# Side-chain replacements in a minibinder against a bacterial deacetylase

The target was a bacterial peptidoglycan/xylan/chitin deacetylase of the PgdA/CDA1 family.

Target sequence: MNARDLIGYGIHPPHPRWPDNARVAVQFVLNVEEGAESCILNGDTCSEAYLHELPGRASRANERDLSVESMYEYGSRAGVWRILRLFSERELTLTAFAAGRALELNPEIGRVLAEAGHEVAGHGYRWLDYRNIPEDEERRHIVLTIETIERHCGLRPVGWYTGRGSCNTRRLVRETGELLYSSDAYNDDLPYWLDGSPPHLVIPYTLVNNDVRYLLPNGFASGDDFFRSRLCENSKSVFL

Starting minibinder sequence: PTIIFIQPRIDPDDNDPDSDPKEDLAAMNKVSQMFLAGGVSEEEAQELIDELSKTLNGEDDPKFKKLLEFMYELAQSL

Backbone model:
Amino acid sequence: MNARDLIGYGIHPPHPRWPDNARVAVQFVLNVEEGAESCILNGDTCSEAYLHELPGRASRANERDLSVESMYEYGSRAGVWRILRLFSERELTLTAFAAGRALELNPEIGRVLAEAGHEVAGHGYRWLDYRNIPEDEERRHIVLTIETIERHCGLRPVGWYTGRGSCNTRRLVRETGELLYSSDAYNDDLPYWLDGSPPHLVIPYTLVNNDVRYLLPNGFASGDDFFRSRLCENSKSVFL
Amino acid sequence: PTIIFIQPRIDPDDNDPDSDPKEDLAAMNKVSQMFLAGGVSEEEAQELIDELSKTLNGEDDPKFKKLLEFMYELAQSL
Repeated sequence: MNARDLIGYGIHPPHPRWPDNARVAVQFVLNVEEGAESCILNGDTCSEAYLHELPGRASRANERDLSVESMYEYGSRAGVWRILRLFSERELTLTAFAAGRALELNPEIGRVLAEAGHEVAGHGYRWLDYRNIPEDEERRHIVLTIETIERHCGLRPVGWYTGRGSCNTRRLVRETGELLYSSDAYNDDLPYWLDGSPPHLVIPYTLVNNDVRYLLPNGFASGDDFFRSRLCENSKSVFL
Repeated sequence: PTIIFIQPRIDPDDNDPDSDPKEDLAAMNKVSQMFLAGGVSEEEAQELIDELSKTLNGEDDPKFKKLLEFMYELAQSL
């Protein structure tokens, strides 16, 4: 039974003691999702309708949406390389939240991430809403993602973020015994430990400055203001 | 691809009288949001970066300014 914890650290949160007496720890996350989204070519029953730039475009049952596909292709064909080049030029590292299927469909991304020393964390095998996925299939996807990242990047991930997870996601991630942290939480400014054997680190996803909000008219923002963006946290960033 | 970064808490026991961790976090979030929304020119961004760097550190901190400049460049690349 998953009880809620409305207390957290309470009124006196701990001093994080960042390295080098840093006042701020910054982590940059790149989502590598393109190709893993809902698509007839992947065997799905409908086209992708989430987080694309065609407002009001509904999912199409058993029919490809070539315009939406084309928009996702841009990220894999051009966008990812522009971002990775910028980080390389500034000698900065990032954490990639990578969907296993996306790495299969563009393997050079995984090679470049590994060669540059970026962290690669699991982002599901597919980029889907896992609430609609049976528990045993979600478990299989977690294992497959870990194996796919190892194959393409040379290291097994220790971090995890599903995004659109199920009520089973956290338990399944912990049952692997090798995912040391996850970011499928939005409930604190600081990382925290979950009790258990082994203990599990939660690095909450900060819903701050996520650029996807500008793709959705009215998104989750209301009134006259667009959400500007939301950002996520990750343990790798402690030294940035 | 989506870019995400951590904004950890600043130590509230810091005895710097010009430091307010709540304001520092809010200012960084606000500037990040402005950069990601677009419509901020390079010159406007530099003015914001200069002002924020002075306000938070009391002096020009080149590492902090370079991080903010990178955040602007990153937002323009998205």

All structures and outcomes described here were computed predictions, and no affinity was measured.

## Round 1: I4G and L36K

In the starting design, which served as the first template, Ile4 on the binder's strand grazed target Gln27 and Phe28. Leu36 in its first helix rested against target Asn209 and Tyr214.

Together, the replacements were predicted to impair binding, and the template was kept. The variant could not be placed reliably on the target. Glycine may have loosened the strand, or lysine may have suited the packing site poorly, but their effects were not separated.

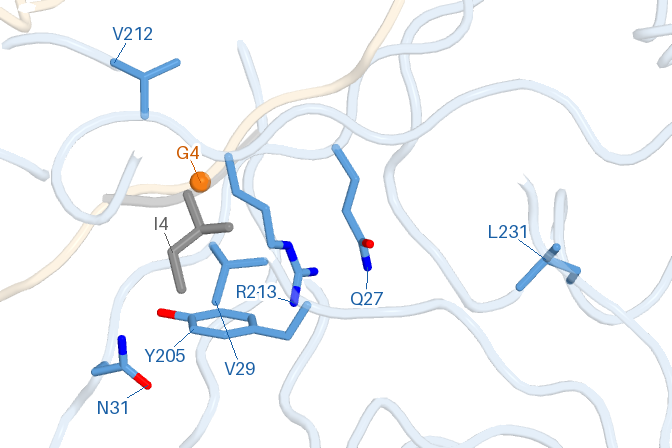
I4G near target Gln27, Val29 and Asn31, with the old side chain in gray, the new residue in orange and target residues in blue. Dashes in these pictures mark polar contacts in a single prediction; the text goes by what most predictions agree on, which may be fewer bonds.

## Round 2: I3S

Ile3, on the binder's strand, formed a backbone-to-backbone hydrogen bond with target Val29. Serine was predicted to be neutral and was not adopted.

The binder shifted, and Ser3 bonded to target Asn31 through both backbone and side chain. Exchanging one strand pairing for another may have left little net change.

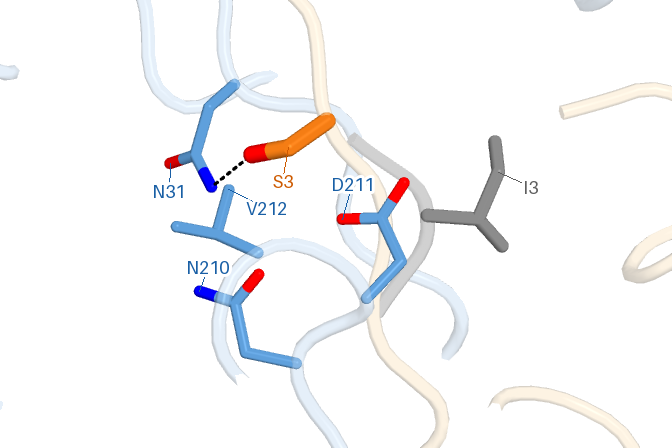
I3S near target Asn31 and Val212, with the old binder superimposed on the new pose.

## Round 3: R9F

Further along the binder's strand, Arg9 lightly touched target Pro16, Trp18 and Arg23. Predicted affinity rose with phenylalanine, and R9F entered the template.

In an adjusted pose, Phe9 lay against target Trp18. An aromatic ring probably suited the tryptophan better than a flexible, charged chain did, especially with the target's positive Arg23 nearby.

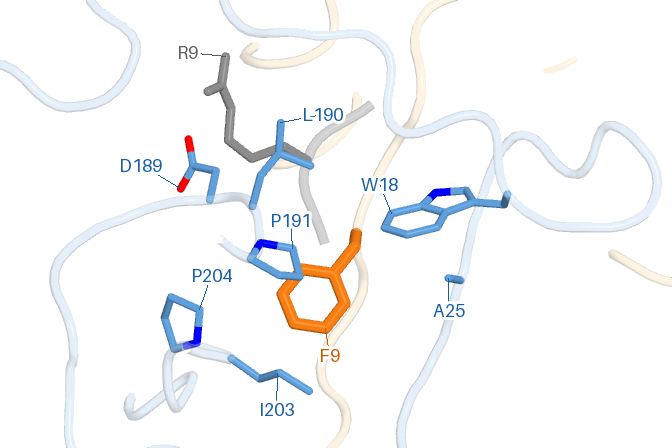
R9F near target Trp18, Pro191 and Ile203, with the old binder superimposed on the new pose.

## Round 4: F5N

Phe5, in the middle of the binder's strand, packed against target Val29 and Tyr205. Asparagine was predicted to boost binding and was carried forward.

Asn5 kept the Tyr205 contact and paired its backbone with Val29. As the pose moved, binder Pro1, Ile3 and Gln7 gained contacts with target Leu51, Asn31 and Gln27, respectively, while binder Pro12 and Ser32 lost contacts. The smaller residue may have let the strand settle more closely along its partner.

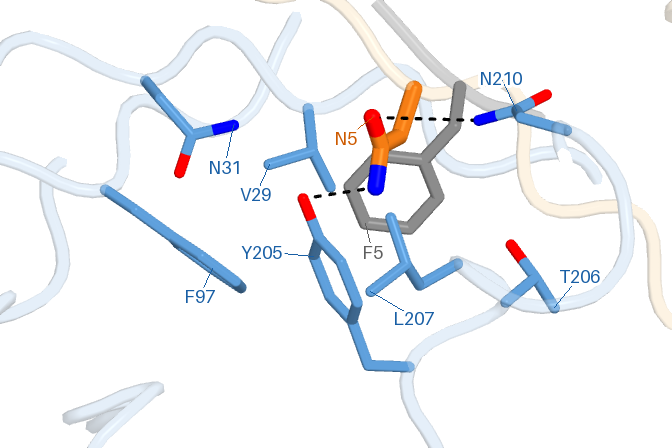
F5N among target Val29, Tyr205, Thr206 and Asn210.

## Round 5: F64Y and L67I

In the binder's third helix, Phe64 had no consistent target partner, while Leu67 touched target Val26 and Phe28. Predicted affinity hardly changed with the pair, so the template stood.

Tyr64 reached target Val24, and Ile67 met target Phe28 and Leu92. These conservative replacements seemed to rearrange hydrophobic packing without improving it.

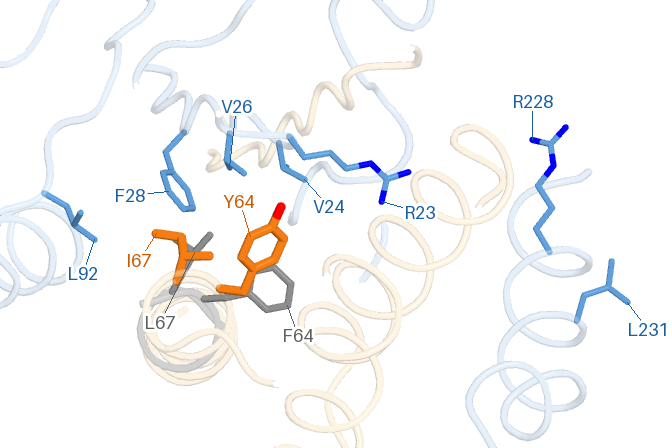
F64Y and L67I beside target Val24, Val26, Phe28 and Leu92.

## Round 6: N29H and T55N

Asn29 in the binder's first helix hydrogen-bonded to target Asn209, and Thr55 in the second helix made no lasting target contact. The combination was predicted to be deleterious and was dropped.

His29 only brushed target Thr206, Val208 and Asn209, and Asn55 stayed unengaged. The pose changed, and binder Ser32 picked up a bond to Asn209. Losing the Asn29 bond was a plausible cost, although T55N could also have contributed.

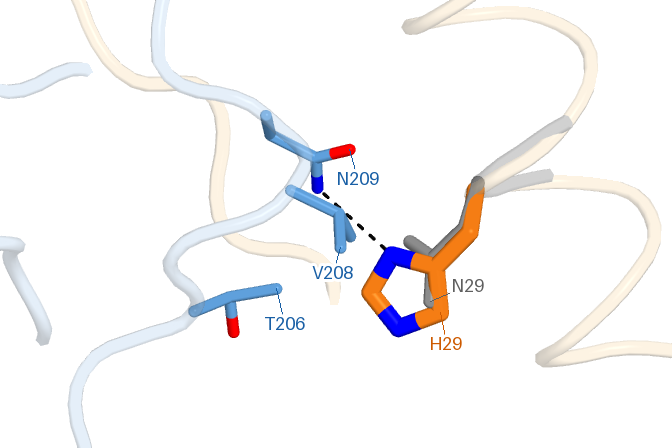
N29H beside target Thr206, Val208 and Asn209.

## Round 7: N29Q

Binder Asn29, the hydrogen-bond partner of target Asn209, was next replaced alone. Predicted affinity was lower with glutamine, and the template retained asparagine.

Gln29 leaned on target Val208 in a shifted pose, without the Asn209 bond. Glutamine carries the same amide on a chain one carbon longer, which suggested that reach mattered here as well as polarity.

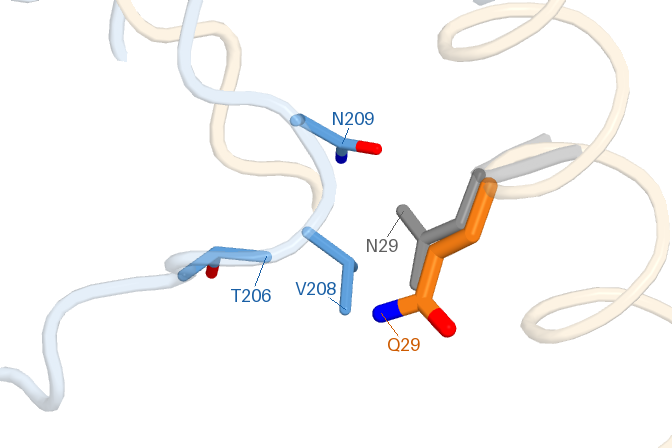
N29Q beside target Thr206, Val208 and Asn209.

## Round 8: D16A and N29R

Binder Asp16 lay in a loop without a regular target partner, while Asn29 held its bond to target Asn209. Replacing both was predicted to diminish binding, and neither change was kept.

Ala16 made no steady contact. The binder moved, with Arg29 forming a salt bridge to target Asp189 and touching Asn209. As with histidine and glutamine, the original hydrogen bond was gone, and the new charge pair apparently did not offset the costs of this variant.

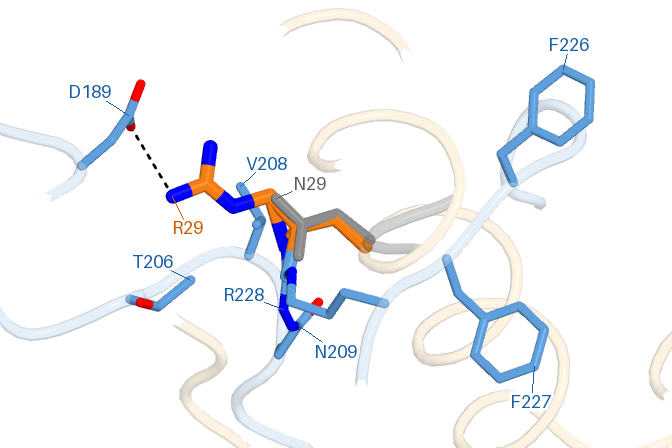
N29R near target Asp189, Val208 and Asn209.

## Round 9: D11A

Asp11, in the loop after the binder's strand, hydrogen-bonded to target His15, touched His15, Pro16 and Arg23, and paired with the Arg23 backbone. Alanine was predicted to improve binding and joined the template.

Ala11 gave up His15 but kept the other contacts and added a backbone hydrogen bond to Arg23. The pose shifted, neighboring loop residues exchanged partners, and binder Ile4 reached target Asp211. A small side chain may have allowed a better backbone fit.

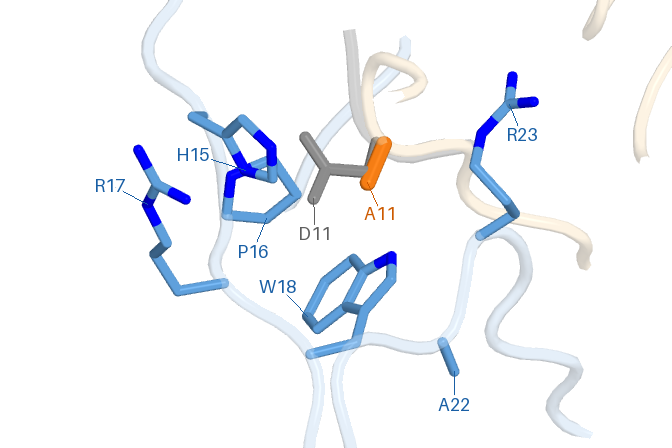
D11A among target His15, Pro16 and Arg23.

## Round 10: T2I

Near the binder's amino terminus, Thr2 hydrogen-bonded to target Glu34 and the backbone of Gly75. Isoleucine left predicted affinity about level, so threonine stayed.

Ile2 kept a backbone bond to Glu34 and nestled against target Leu30, Gly75, Gly79 and Val80. The added nonpolar packing may have roughly balanced the lost side-chain hydrogen bonds.

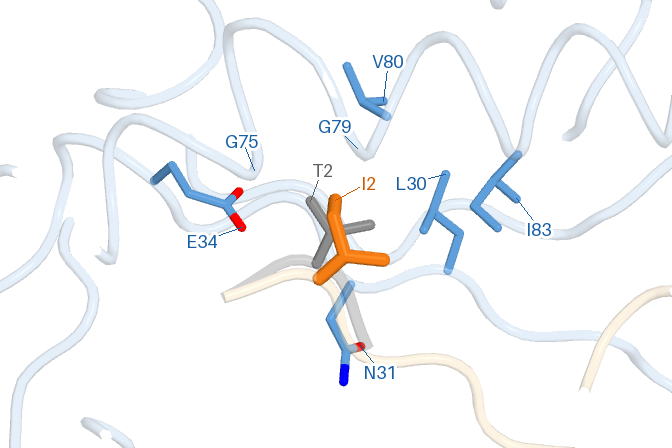
T2I near target Leu30, Glu34, Gly75 and Val80.

## Round 11: A37R

Ala37 in the binder's first helix sat against target Tyr214. The replacement was predicted to be neutral, and the template was unchanged.

Arg37 touched the same tyrosine and found no additional partner, so its extra length and charge appeared to go unused.

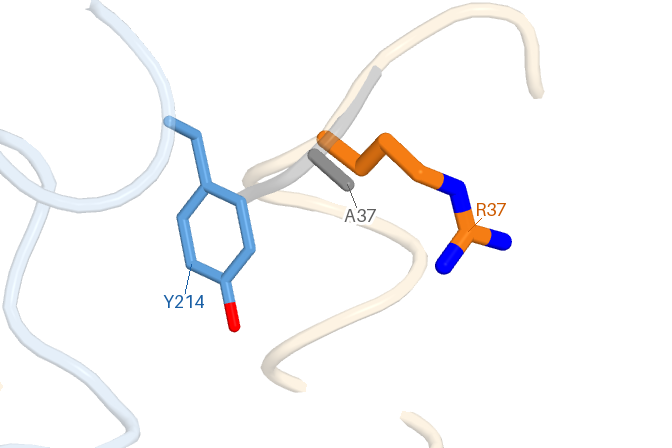
A37R beside target Tyr214.

## Round 12: I3S

In the current template, binder Ile3 made backbone hydrogen bonds to target Asn31 and packed against Asn31 and Val212. Serine was predicted to be beneficial and was adopted.

Ser3 preserved the backbone pairing and the Val212 contact while bonding to Asn31 through its hydroxyl. Binder Ile4 gained packing with target Val29 and Phe87, though binder Ser32 lost its bond to target Asn209.

Serine had also bonded to Asn31 in round 2, with no predicted gain. The difference may have been that the strand was now already aligned with Asn31, so the hydroxyl could add to an existing pairing.

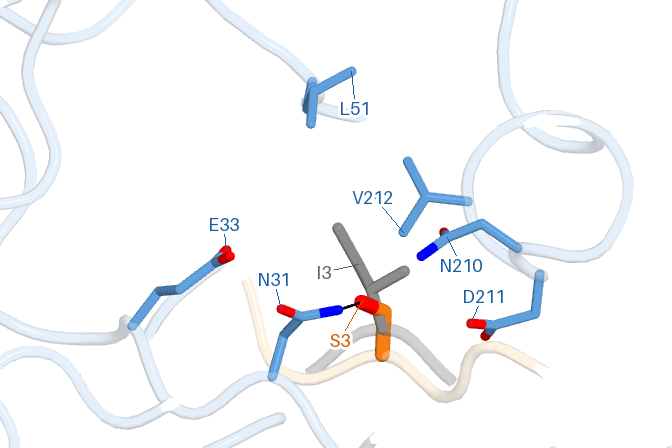
I3S near target Asn31, Asp211 and Val212.

## Round 13: Q33Y and M34Y

In the binder's first helix, Gln33 contacted target Val208 and Tyr214, while Met34 had no persistent target contact. Predicted affinity fell sharply with the two tyrosines, and both were discarded.

Tyr33 kept Val208 but exchanged Tyr214 for target Phe226 and Arg230, and Tyr34 met target Phe227. The bulky rings may have been hard to accommodate, but the contacts did not explain so large a drop.

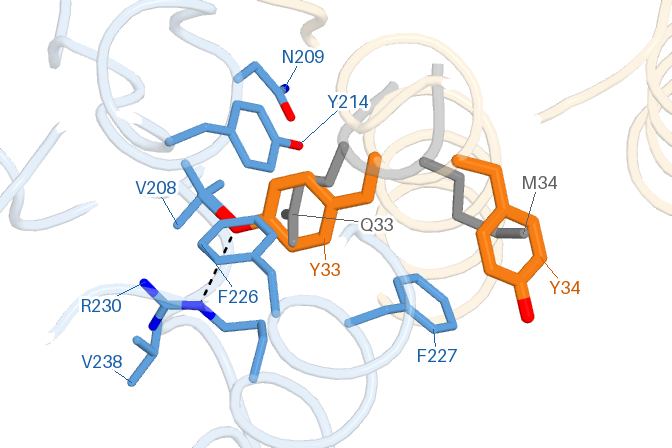
Q33Y and M34Y near target Val208, Tyr214, Phe226, Phe227 and Arg230.

## Round 14: P1M

The binder's first residue, Pro1, lay against target Leu51, Tyr72 and Trp127. Methionine was predicted to have little effect on binding and was not carried forward.

Met1 kept Leu51 and Tyr72, traded Trp127 for target His52 and Met71, and made a backbone bond to target Glu33. The chain end seemed to tolerate either nonpolar shape.

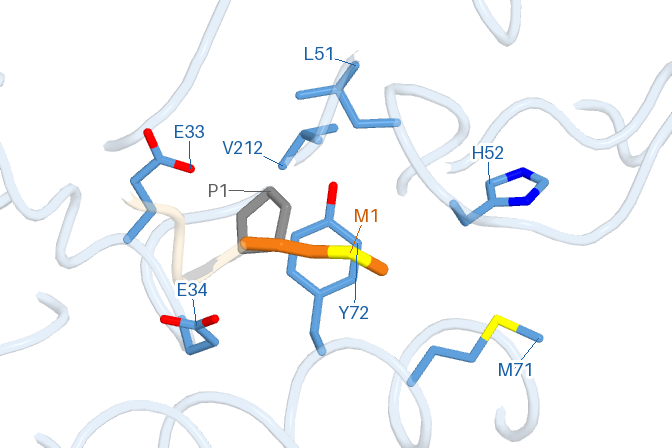
P1M among target Glu33, Leu51, His52, Met71 and Tyr72.

## Round 15: K22A and G58L

Lys22 in the binder's first helix skimmed target Asp189, and Gly58, in the loop after the second helix, had no stable target contact. Predicted affinity was higher with the pair, and both entered the template.

Ala22 remained in marginal contact with Asp189, while Leu58 packed against target Arg23. Leucine can cover the nonpolar stem of an arginine, which offered a possible explanation, but neither replacement was tested alone.

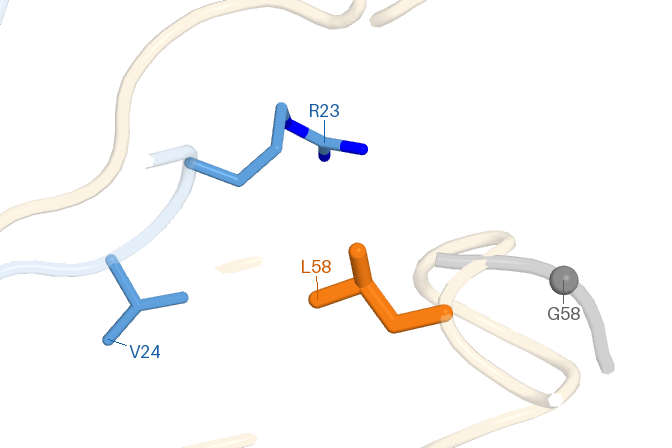
G58L beside target Arg23 and Val24.

## Round 16: F70L

Phe70 in the binder's third helix contacted target Phe28, Leu86, Phe87, Arg90 and Leu92. Leucine was predicted to impair binding, so phenylalanine remained.

Leu70 no longer reached Leu86 or Leu92. Although still hydrophobic, it probably filled this broad patch less completely than the aromatic ring had.

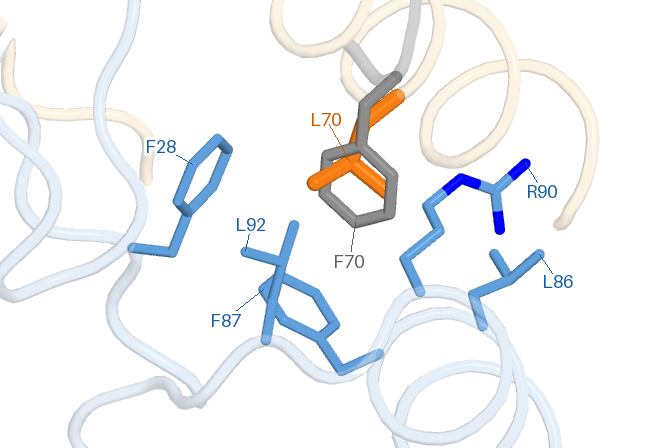
F70L against target Phe28, Leu86, Phe87, Arg90 and Leu92.

## Round 17: Q7N

On the binder's strand, Gln7 hydrogen-bonded to target Gln27 and the Thr206 backbone, packing against both residues as well as Val29 and Tyr205. Predicted affinity was much the same with asparagine, and the template kept glutamine.

Asn7 preserved those bonds and added one to the Thr206 side chain, but packed only against Gln27. The polar gain may have compensated for the reduced packing.

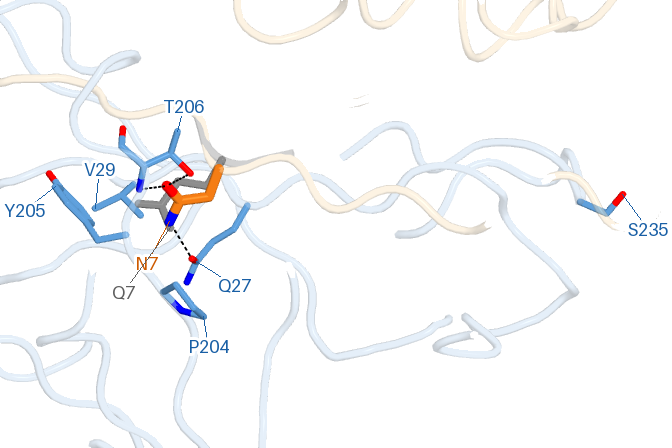
Q7N near target Gln27, Val29, Tyr205 and Thr206.

## Round 18: D24S

Asp24 in the binder's first helix formed a salt bridge with target Arg23. Serine was predicted to be neutral, and aspartate stayed in the template.

Ser24 had no dependable target contact. The bridge therefore seemed to contribute little, perhaps because other binder residues, including Asp13, also engaged Arg23.

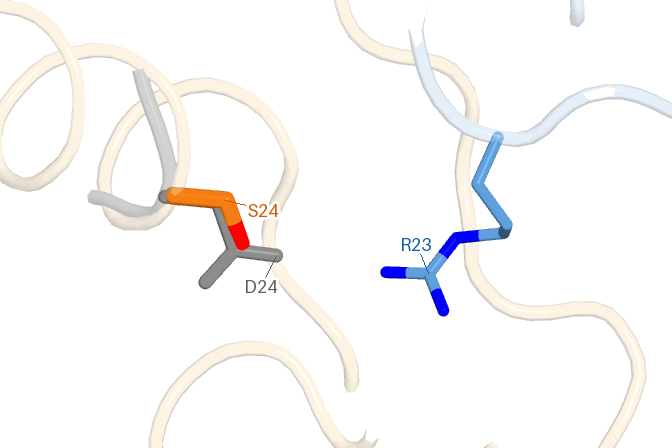
D24S beside target Arg23.

## The final design

The best design carried I3S, F5N, R9F, D11A, K22A and G58L. Its predicted affinity was far higher than that of the start, and its interface was modelled with confidence.

Final sequence: PTSINIQPFIAPDDNDPDSDPAEDLAAMNKVSQMFLAGGVSEEEAQELIDELSKTLNLEDDPKFKKLLEFMYELAQSL

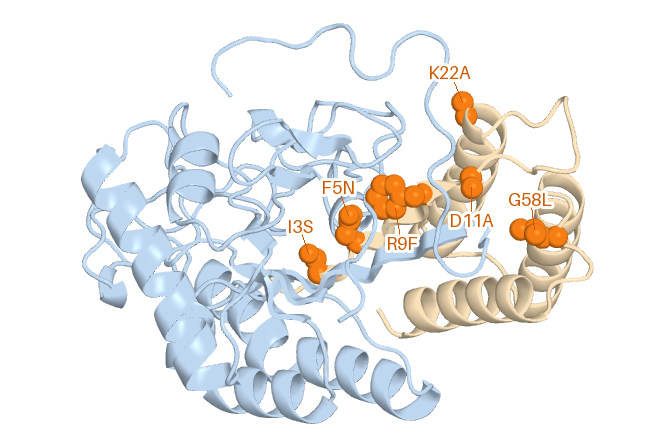
The whole final complex, with the target in pale blue, the binder in pale orange and side chains that differ from the start as orange spheres.

## What this target wants from a binder

The predictions favored a binder strand whose backbone paired with target Ala25, Gln27, Val29 and Asn31 on one side, and with Asn209 and Asp211 on the other. Compact polar side chains suited binder position 5 and, once the strand was aligned, position 3. Either amide served at 7. An aromatic ring was preferred at 9, against target Trp18, and a small alanine at 11.

On the binder's helices, the predictions favored a short amide at 29, bonded to target Asn209, and phenylalanine at 70. Together with binder Leu67, Met71 and Leu74, that ring covered the hydrophobic surface around target Phe28 and Phe87. Binder Ala22 and Leu58 were favored as a pair, while positions 1, 2, 24 and 37 tolerated the alternatives tried.

The predictions argued against longer side chains at binder position 29 and against shrinking Phe70 to leucine. They also disfavored I4G combined with L36K and, most strongly, paired tyrosines at 33 and 34.